Mutations of a nanobody designed against an invasion associated locus B family protein

The target was an invasion associated locus B family protein from Acetobacteraceae, possibly a single domain of it: MLTALAALVAIPALAQQRGGAAQTQPQQQQQPRRLGDFQAWTAAVHQEGGQKVCYAFTRATRTDPAREGVILTVTHRVNGRDQVALSAGYAYPRNAAVTVAVGQTQIPFYTGGNSAFARDGRAAVAAFRGGLTATARGPRAGGRGTATDTFSLSGFSAAYEAISQECPAGRR

The starting nanobody, numbered sequentially along its chain like the target, was: QVQLVESGGGLVQPRGSLRLSCAASGFTGFLLYMSWYRQAPGKEREMVSTIRWDDGRTNYSDSVKGRFTISRDNAKNTVYLHMNSLKPEDTAVYYCNAIYVFKNPWGQGTQVTVSS

Predicted complex (target, then binder):
């Protein structure tokens, strides 16, 4: 009585149960549409939660310290126009202040995370339309030393007109 | 929501090769750069390679120049890292990073182990 059971234990393959996640629910792809390239600036539009967002952006032409991902953007959203942001390519120290200069005009920006935001977006846009270069200065990562990043404003006015035409200030 | 999904990691012998992939989905805004970073145990995360999405211009850390190649497939929103002449020092978790106009997402990482 009682026969020995031959247990066939399959060696579990290390199943990388990765990620069939791309299969489970199709995401609405909200691809940006390019409105145009205007010298140093690109204008684009896409949907955020079913709402149009129009934006003009450029990459820094010179960065100190040298780094990637330094981007200046002007955005029109339904709930806010002339939103001017700088993506710094690093996290700012807490309470950092950033200034963007265009000629003699200095525009204060406040910071949050990796970004700085113009305190007065309309003033920033007016300065950008009248200038050739924008120079951003703020503290480096860790708070020691100054980061200095330069942007061309060539084509800004044309890009700004494109985004303003696609995302007009609303009456309806 | 933006998702980056890395694949292609594994165990490999020294002087071997691997190809990493990172596919991006759920994007908002313009994609401007994709990059590979790595983090070895007890070390800071470091840049390995970066590609500018619009023109394909590449940059490499000195430690991988001549051995690793970054490339892209724009139609699939996918970046690749071809790793050749692998060394034990290349053992790390490799992370995909993307820079969009509005977001800078990271992948979960894929382990590469170069056993000696």
């Amino acid at each position: 009585m009682l026969t020995a059971l031959a247990a066939l234990v399959a060696i579990p393959a290390l199943a990388q149960q990765r990620g069939g996640a791309a299969q489970t629910q199709p995401q609405q792809q909200q691809q940006p549409r390019r409105l145009g390239d205007f010298q140093a600036w690109t204008a684009a539009v896409h949907q955020e939660g079913g709402q149009k967002v129009c934006y003009a952006f450029t990459r820094a032409t010179r960065t100190d310290p040298a780094r990637e991902g330094v981007i200046l953007t002007v955005t029109h959203r339904v709930n806010g126009r002339d939103q001017v942001a700088l993506s710094a390519g690093y996290a700012y120290p807490r309470n950092a202040a950033v200034t963007v200069a265009v000629g003699q005009t200095q525009i204060p920006f406040y910071t949050g995370g990796n970004s700085a935001f113009a305190r007065d977006g309309r003033a920033a846009v007016a300065a950008f339309r009248g200038g050739l270069t924008a120079t951003a200065r703020g503290p480096r990562a860790g708070g020691r030393g100054t980061a200095t990043d330069t942007f061309s404003l060539s084509g800004f006015s044309a890009a700004y007109e494109a985004i303003s035409q696609e995302c007009p200030a609303g009456r309806r | 929501q933006v998702q980056l999904v890395e694949s292609g990691g594994g165990l490999v012998q020294p002087r071997g090769s691997l190809r990493l992939s990172c596919a991006a989905s759920g994007f908002t805004g313009f994609l401007l750069y994709m990059s590979w970073y790595r983090q070895a145990p007890g070390k800071e995360r470091e840049m390995v390679s970066t590609i500018r999405w619009d023109d394909g211009r590449t940059n490499y850390s000195d430690s991988v120049k001549g051995r690793f190649t970054i490339s892209r497939d724009n139609a699939k929103n996918t970046v690749y890292l071809h790793m050749n002449s692998l060394k034990p020092e290349d053992t790390a978790v490799y992370y995909c990073n993307a820079i969009y106009v509005f977001k800078n997402p990271w992948g979960q990482g894929t382990q590469v182990t170069v056993s000696s």

All structures and binding changes described here were predicted by computation, and none was measured in the laboratory.

The first mutant carried G26L in CDR1, and its predicted affinity was essentially unchanged. The backbone of G26 had formed a hydrogen bond with target Q29, whereas the leucine found no lasting partner. In CDR3, V101 also lost its packing against target T73, and F102 against target T75. These contacts appeared to be dispensable, and the starting design remained the incumbent, the best design so far.

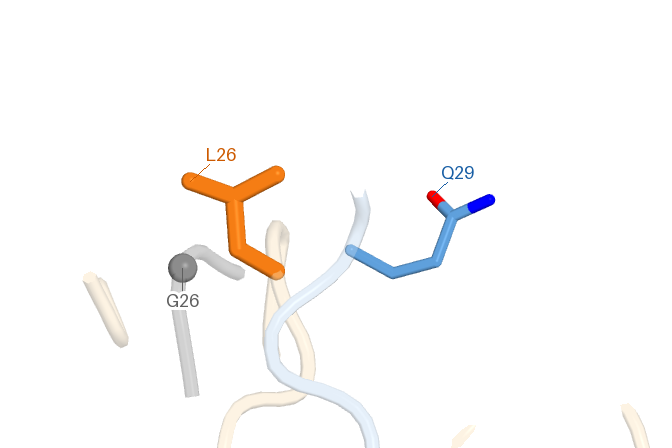
G26L beside target Q29, with the old side chain in gray, the new one in orange and target residues in blue. Throughout, dashed lines are the polar contacts of just the one model drawn; the text counts only contacts that most of the models share.

Y100Q, in CDR3, was predicted to be harmless. Neither the tyrosine nor the glutamine made persistent contact with the target, which probably explains the tolerance. Hydrogen bonds appeared elsewhere, from the backbone of binder T28 to target H46 and from binder N59 to target E68, but brought no overall advantage. The mutation was not kept.

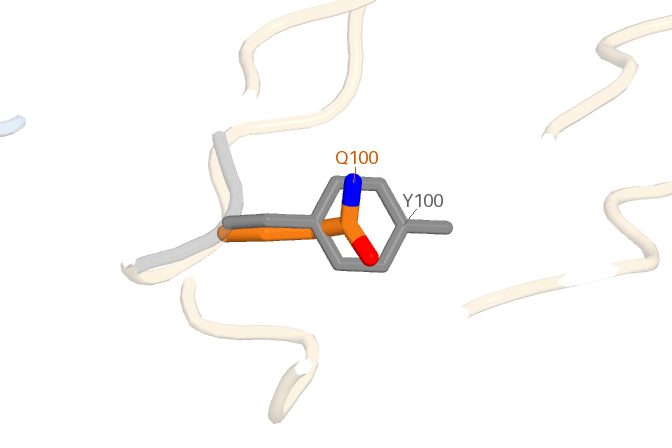
Position 100 in the Y100Q mutant, with no target residue near enough to be drawn.

The CDR1 mutation F27I had a neutral predicted effect. The phenylalanine had only grazed target Q29 and Q30, and the isoleucine packed against Q30. Resting a hydrophobic side chain on a flexible, polar glutamine probably offered little, and the incumbent stayed in place.

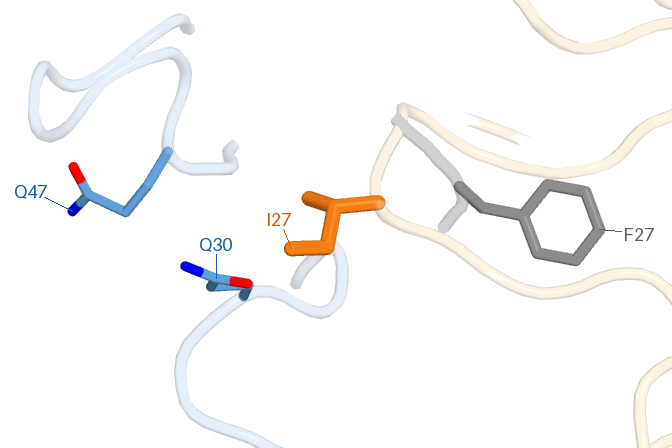
F27I with target Q30 and Q47, the old binder superimposed on the new pose.

With T50W in CDR2, predicted binding stayed about level. The threonine had been in marginal contact with target E68, and the much larger tryptophan packed against it, while binder F30 lost contact with target A44. There seemed to be room for bulk at position 50 but no net reward for it, so the threonine was retained.

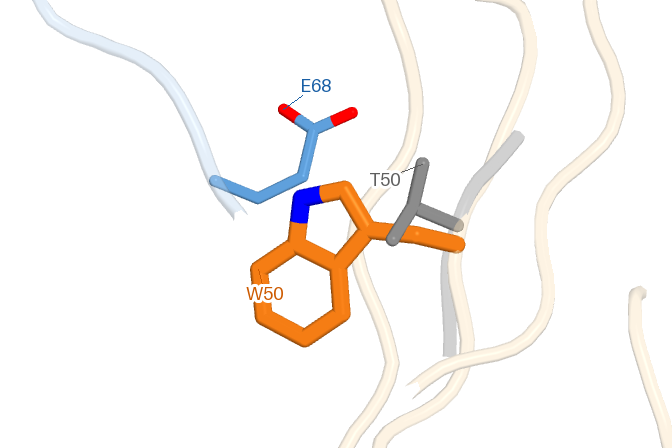
T50W next to target E68.

L32S, in CDR1, was predicted to weaken binding severely. The leucine had packed against target F57, R59 and I71, and its backbone had hydrogen-bonded to R59. With serine, the nanobody could no longer be placed on the target with confidence, so no new contacts could be assigned. A small polar side chain presumably could not cover the hydrophobic surface of F57 and I71, which suggested that L32 was an anchor. The mutant was discarded.

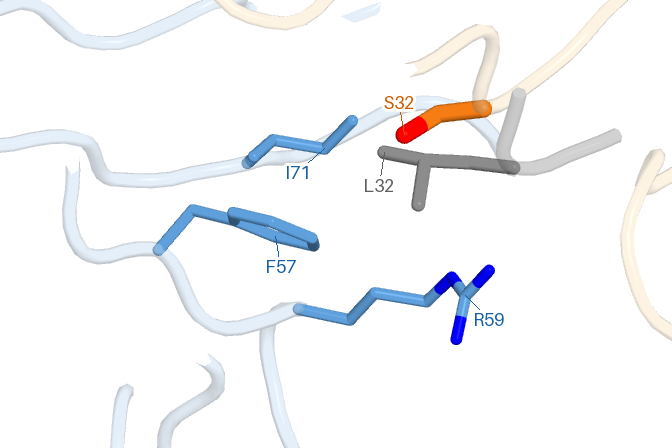
L32S with target F57, R59 and I71.

Predicted affinity decreased sharply with G29R, in CDR1. The glycine had lightly touched target P32, H46 and Y55. The arginine packed on P32 and made a backbone hydrogen bond to target Q31, but the nanobody shifted on the target and binder Y33 lost its hydrogen bond to target E68. The long, charged side chain may not have fitted the space beside H46 and Y55. The incumbent was unchanged.

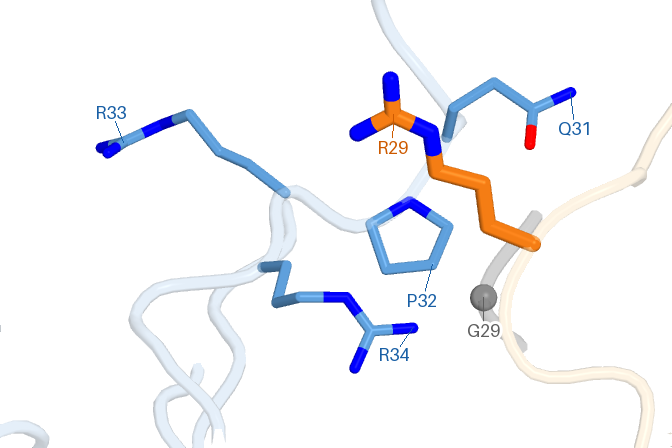
G29R with target Q31, P32, R33 and R34, the old binder superimposed on the new pose.

The predicted effect of F102Y, in CDR3, was negative. The phenylalanine had packed against target H46, Y55 and T75, and the tyrosine kept H46 and Y55 but lost T75. Its added hydroxyl found no hydrogen-bonding partner and may have been awkward to accommodate at the tip of the ring. Loss of T75 was an incomplete explanation, since G26L had lost the same contact without a penalty. The mutation was not adopted.

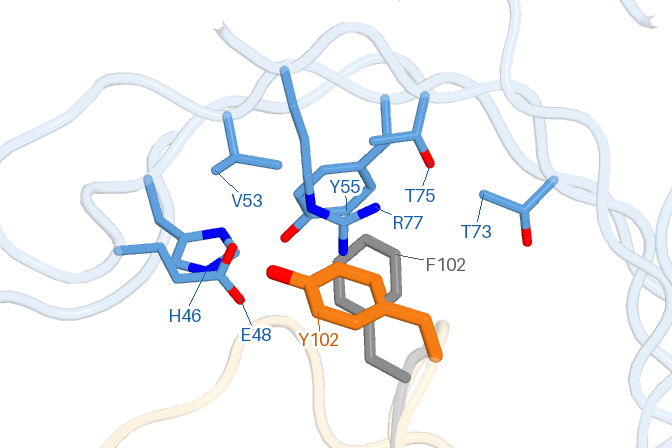
F102Y among target H46, E48, V53, Y55, T73, T75 and R77.

G29S, a second substitution at that CDR1 position, was predicted to strengthen binding. Where the glycine had only brushed target Y55, the serine packed against it, and binder F102 gained contact with target T73. Serine was probably small enough to fill the gap without displacing the nanobody as arginine had. This mutant became the incumbent.

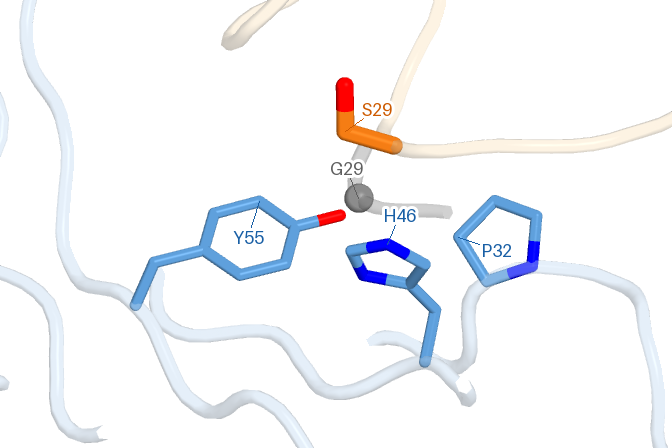
G29S with target P32, H46 and Y55.

Adding V101P in CDR3 produced a large increase in predicted affinity. The valine had packed on target Y55, F57 and T73. The proline kept the contacts with both aromatic rings and formed a backbone hydrogen bond to T73. Elsewhere, binder Y33 gained packing on target I71, and framework residue Y37 on target Y90 and A91. These gains came with the loss of S29 packing on target Y55 and of the backbone hydrogen bonds from binder F30 to Y55 and binder L32 to target R59. Proline restricts the backbone, and it may have held CDR3 in a shape that seated a broader face of the nanobody. The new incumbent carried G29S and V101P.

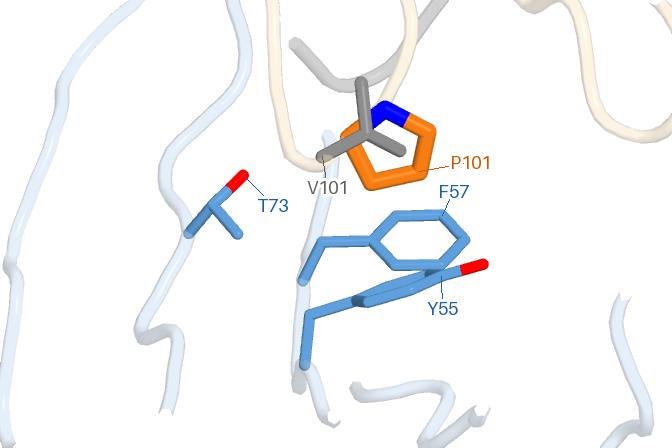
V101P against target Y55, F57 and T73.

K103W, in CDR3, made no appreciable difference to predicted binding. The lysine had formed a salt bridge with target E48, and the tryptophan made no stable contact in its place. Binder N104 gained a hydrogen bond to target N114, while the backbone of binder F102 lost one to target R77. The salt bridge therefore seemed unnecessary, as is common for charge pairs exposed to water. The tryptophan was not carried forward.

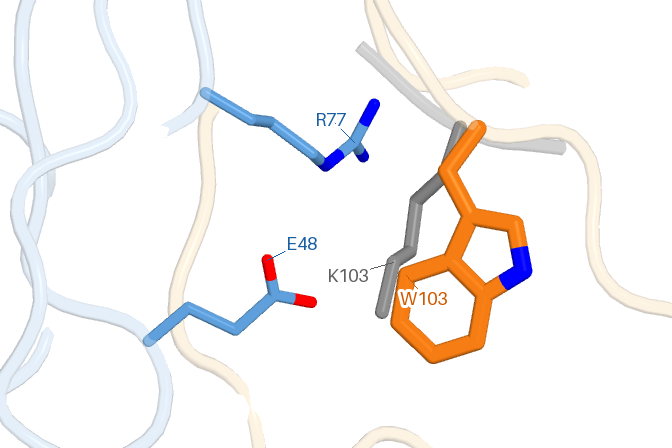
K103W near target E48 and R77.

The next mutant combined T50R in CDR2 with I99H in CDR3, and the pair was predicted to be harmful. The threonine had packed on target E68. The arginine packed on target E68 and G89 and hydrogen-bonded to their backbones, without forming a salt bridge. The isoleucine had packed on target G69, whereas the histidine only skimmed target G69, S87 and N114. Binder F27, Y37 and M47 also lost packing on target Q31, N114 and Y90, respectively. Looser packing may have outweighed the new hydrogen bonds, but the cost could not be assigned to either mutation alone. Both were dropped.

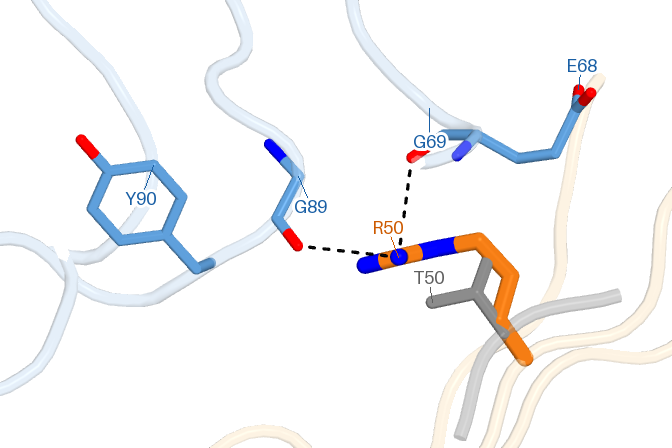
T50R with target E68, G69, G89 and Y90.

Together, F102D and K103G in CDR3 were predicted to be helpful. The phenylalanine had packed on target H46 and Y55, with a backbone hydrogen bond to target R77. The aspartate kept the Y55 packing and that backbone bond, and added a hydrogen bond to H46 and a salt bridge with R77, although it lay close to the like charge of target E48. The glycine gave up the lysine's salt bridge with E48 and made no lasting contact. In CDR1, T28 gained packing and hydrogen bonds with H46, while binder F27, F30 and M47 lost packing on target Q31, F57 and Y90, respectively. A short acidic side chain plausibly suited H46 and R77 better than either aromatic ring had, but the glycine's flexibility could also have contributed, and neither mutation was tested alone. Both joined the incumbent.

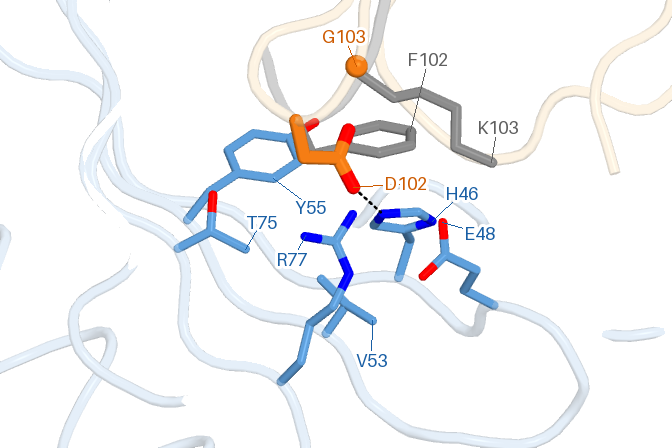
F102D and K103G with target H46, E48, V53, Y55, T75 and R77.

Y33R in CDR1, paired with P101I in CDR3, was predicted to weaken binding greatly. The tyrosine had hydrogen-bonded to target R59 and packed on target E68, G69 and I71, and the arginine replaced all of this with a salt bridge to E68. The isoleucine packed on target Y55, F57 and I71 but lacked the proline's backbone hydrogen bond to target T73. The nanobody moved, and binder T28 lost its packing on target H46 and its side-chain hydrogen bonds to target H46 and Q47. New contacts from binder F30 to target F57 and binder N77 to target Q31 did not compensate. Losing the tyrosine ring, the proline's rigidity or both could have been responsible, and the incumbent stood.

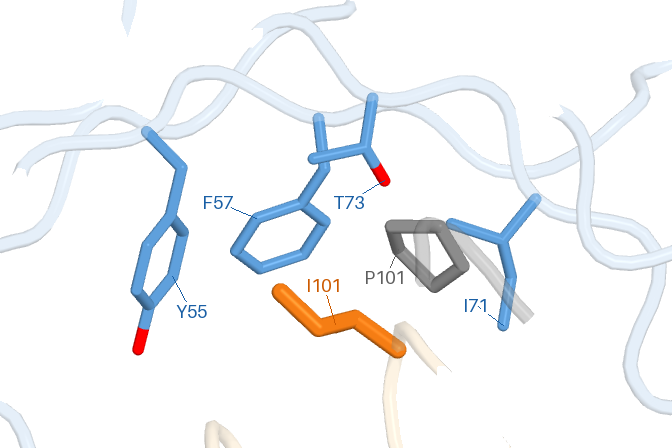
P101I with target Y55, F57, I71 and T73.

The CDR3 double mutant N97S and P101F had a strongly negative predicted effect. The asparagine had hydrogen-bonded to target N114, and the proline had rested on target Y55 and F57 with its backbone bonded to target T73. No reliable binding arrangement was obtained for the mutant. Serine may have been too short to reach N114, and phenylalanine too bulky or its backbone too free, but these possibilities could not be separated. Neither mutation was kept.

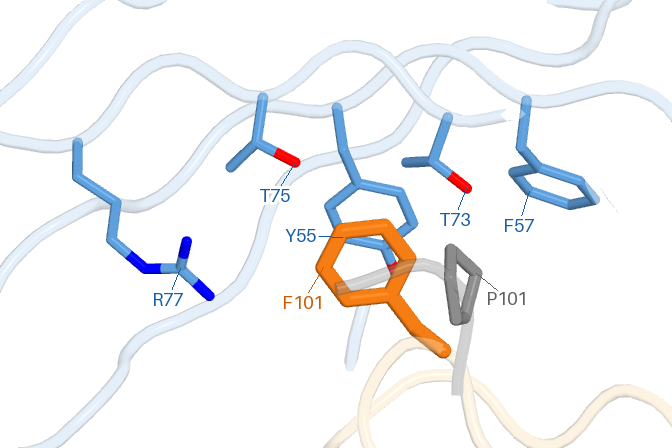
P101F with target Y55, F57, T73, T75 and R77.

S29F, in CDR1, lowered predicted affinity by a wide margin. In the incumbent, the serine packed on target H46 and hydrogen-bonded to target Y55. The phenylalanine gave up both interactions and packed on target V53, Y55 and T75, and binder F30 regained contact with target F57. Farther away, binder Y37 lost its hydrogen bond to the backbone of target Y90 and its packing on target A91, and binder R57 lost packing on target E68. As with arginine, a large side chain at position 29 seemed to disturb distant parts of the interface, and the serine was retained.

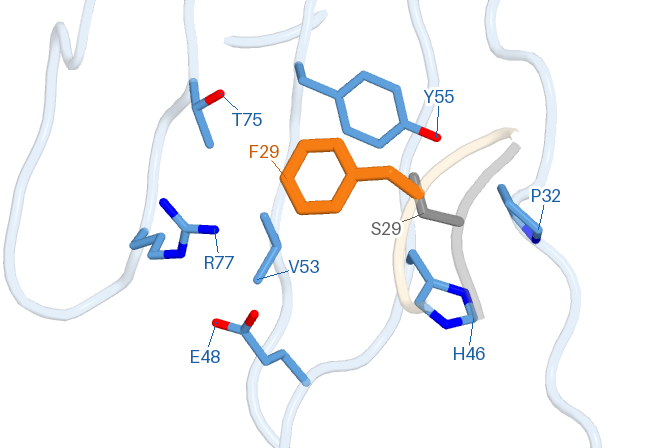
S29F among target P32, H46, E48, V53, Y55, T75 and R77.

The best design overall carried G29S, V101P, F102D and K103G. It had a confidently modelled interface and was predicted to bind far better than the starting nanobody. Its sequence was: QVQLVESGGGLVQPRGSLRLSCAASGFTSFLLYMSWYRQAPGKEREMVSTIRWDDGRTNYSDSVKGRFTISRDNAKNTVYLHMNSLKPEDTAVYYCNAIYPDGNPWGQGTQVTVSS

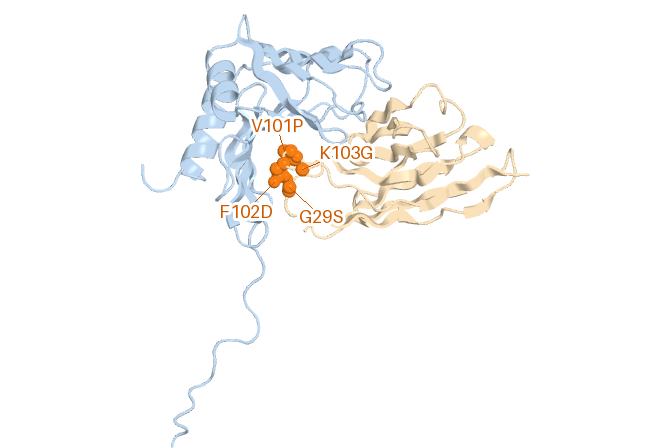
The final complex, with the target in pale blue, the nanobody in pale orange and the side chains that differ from the start as orange spheres.

The predictions favored hydrophobic cover for the target's strand residues Y55, F57 and I71, supplied by binder F30, L32, Y33 and P101. The clearest single-mutation evidence was for leucine at 32, proline at 101 and a small residue at 29, where serine suited target H46 and Y55. Around this core they favored polar partners: aspartate at 102, tested only with glycine at 103, for target H46 and R77, and T28 for H46 and Q47. The final model also paired binder D54 with target R59, binder R57 with target E68, and binder Y37, N97 and N104 with target N114, though none of these binder residues was mutated alone. Positions 26, 27, 50, 100 and 103 each tolerated a substitution without gain. The predictions argued against bulky side chains at 29, serine at 32 and tyrosine at 102. With less certainty, because the mutations came in pairs, they also disfavored replacing Y33 or P101 and combining arginine at 50 with histidine at 99.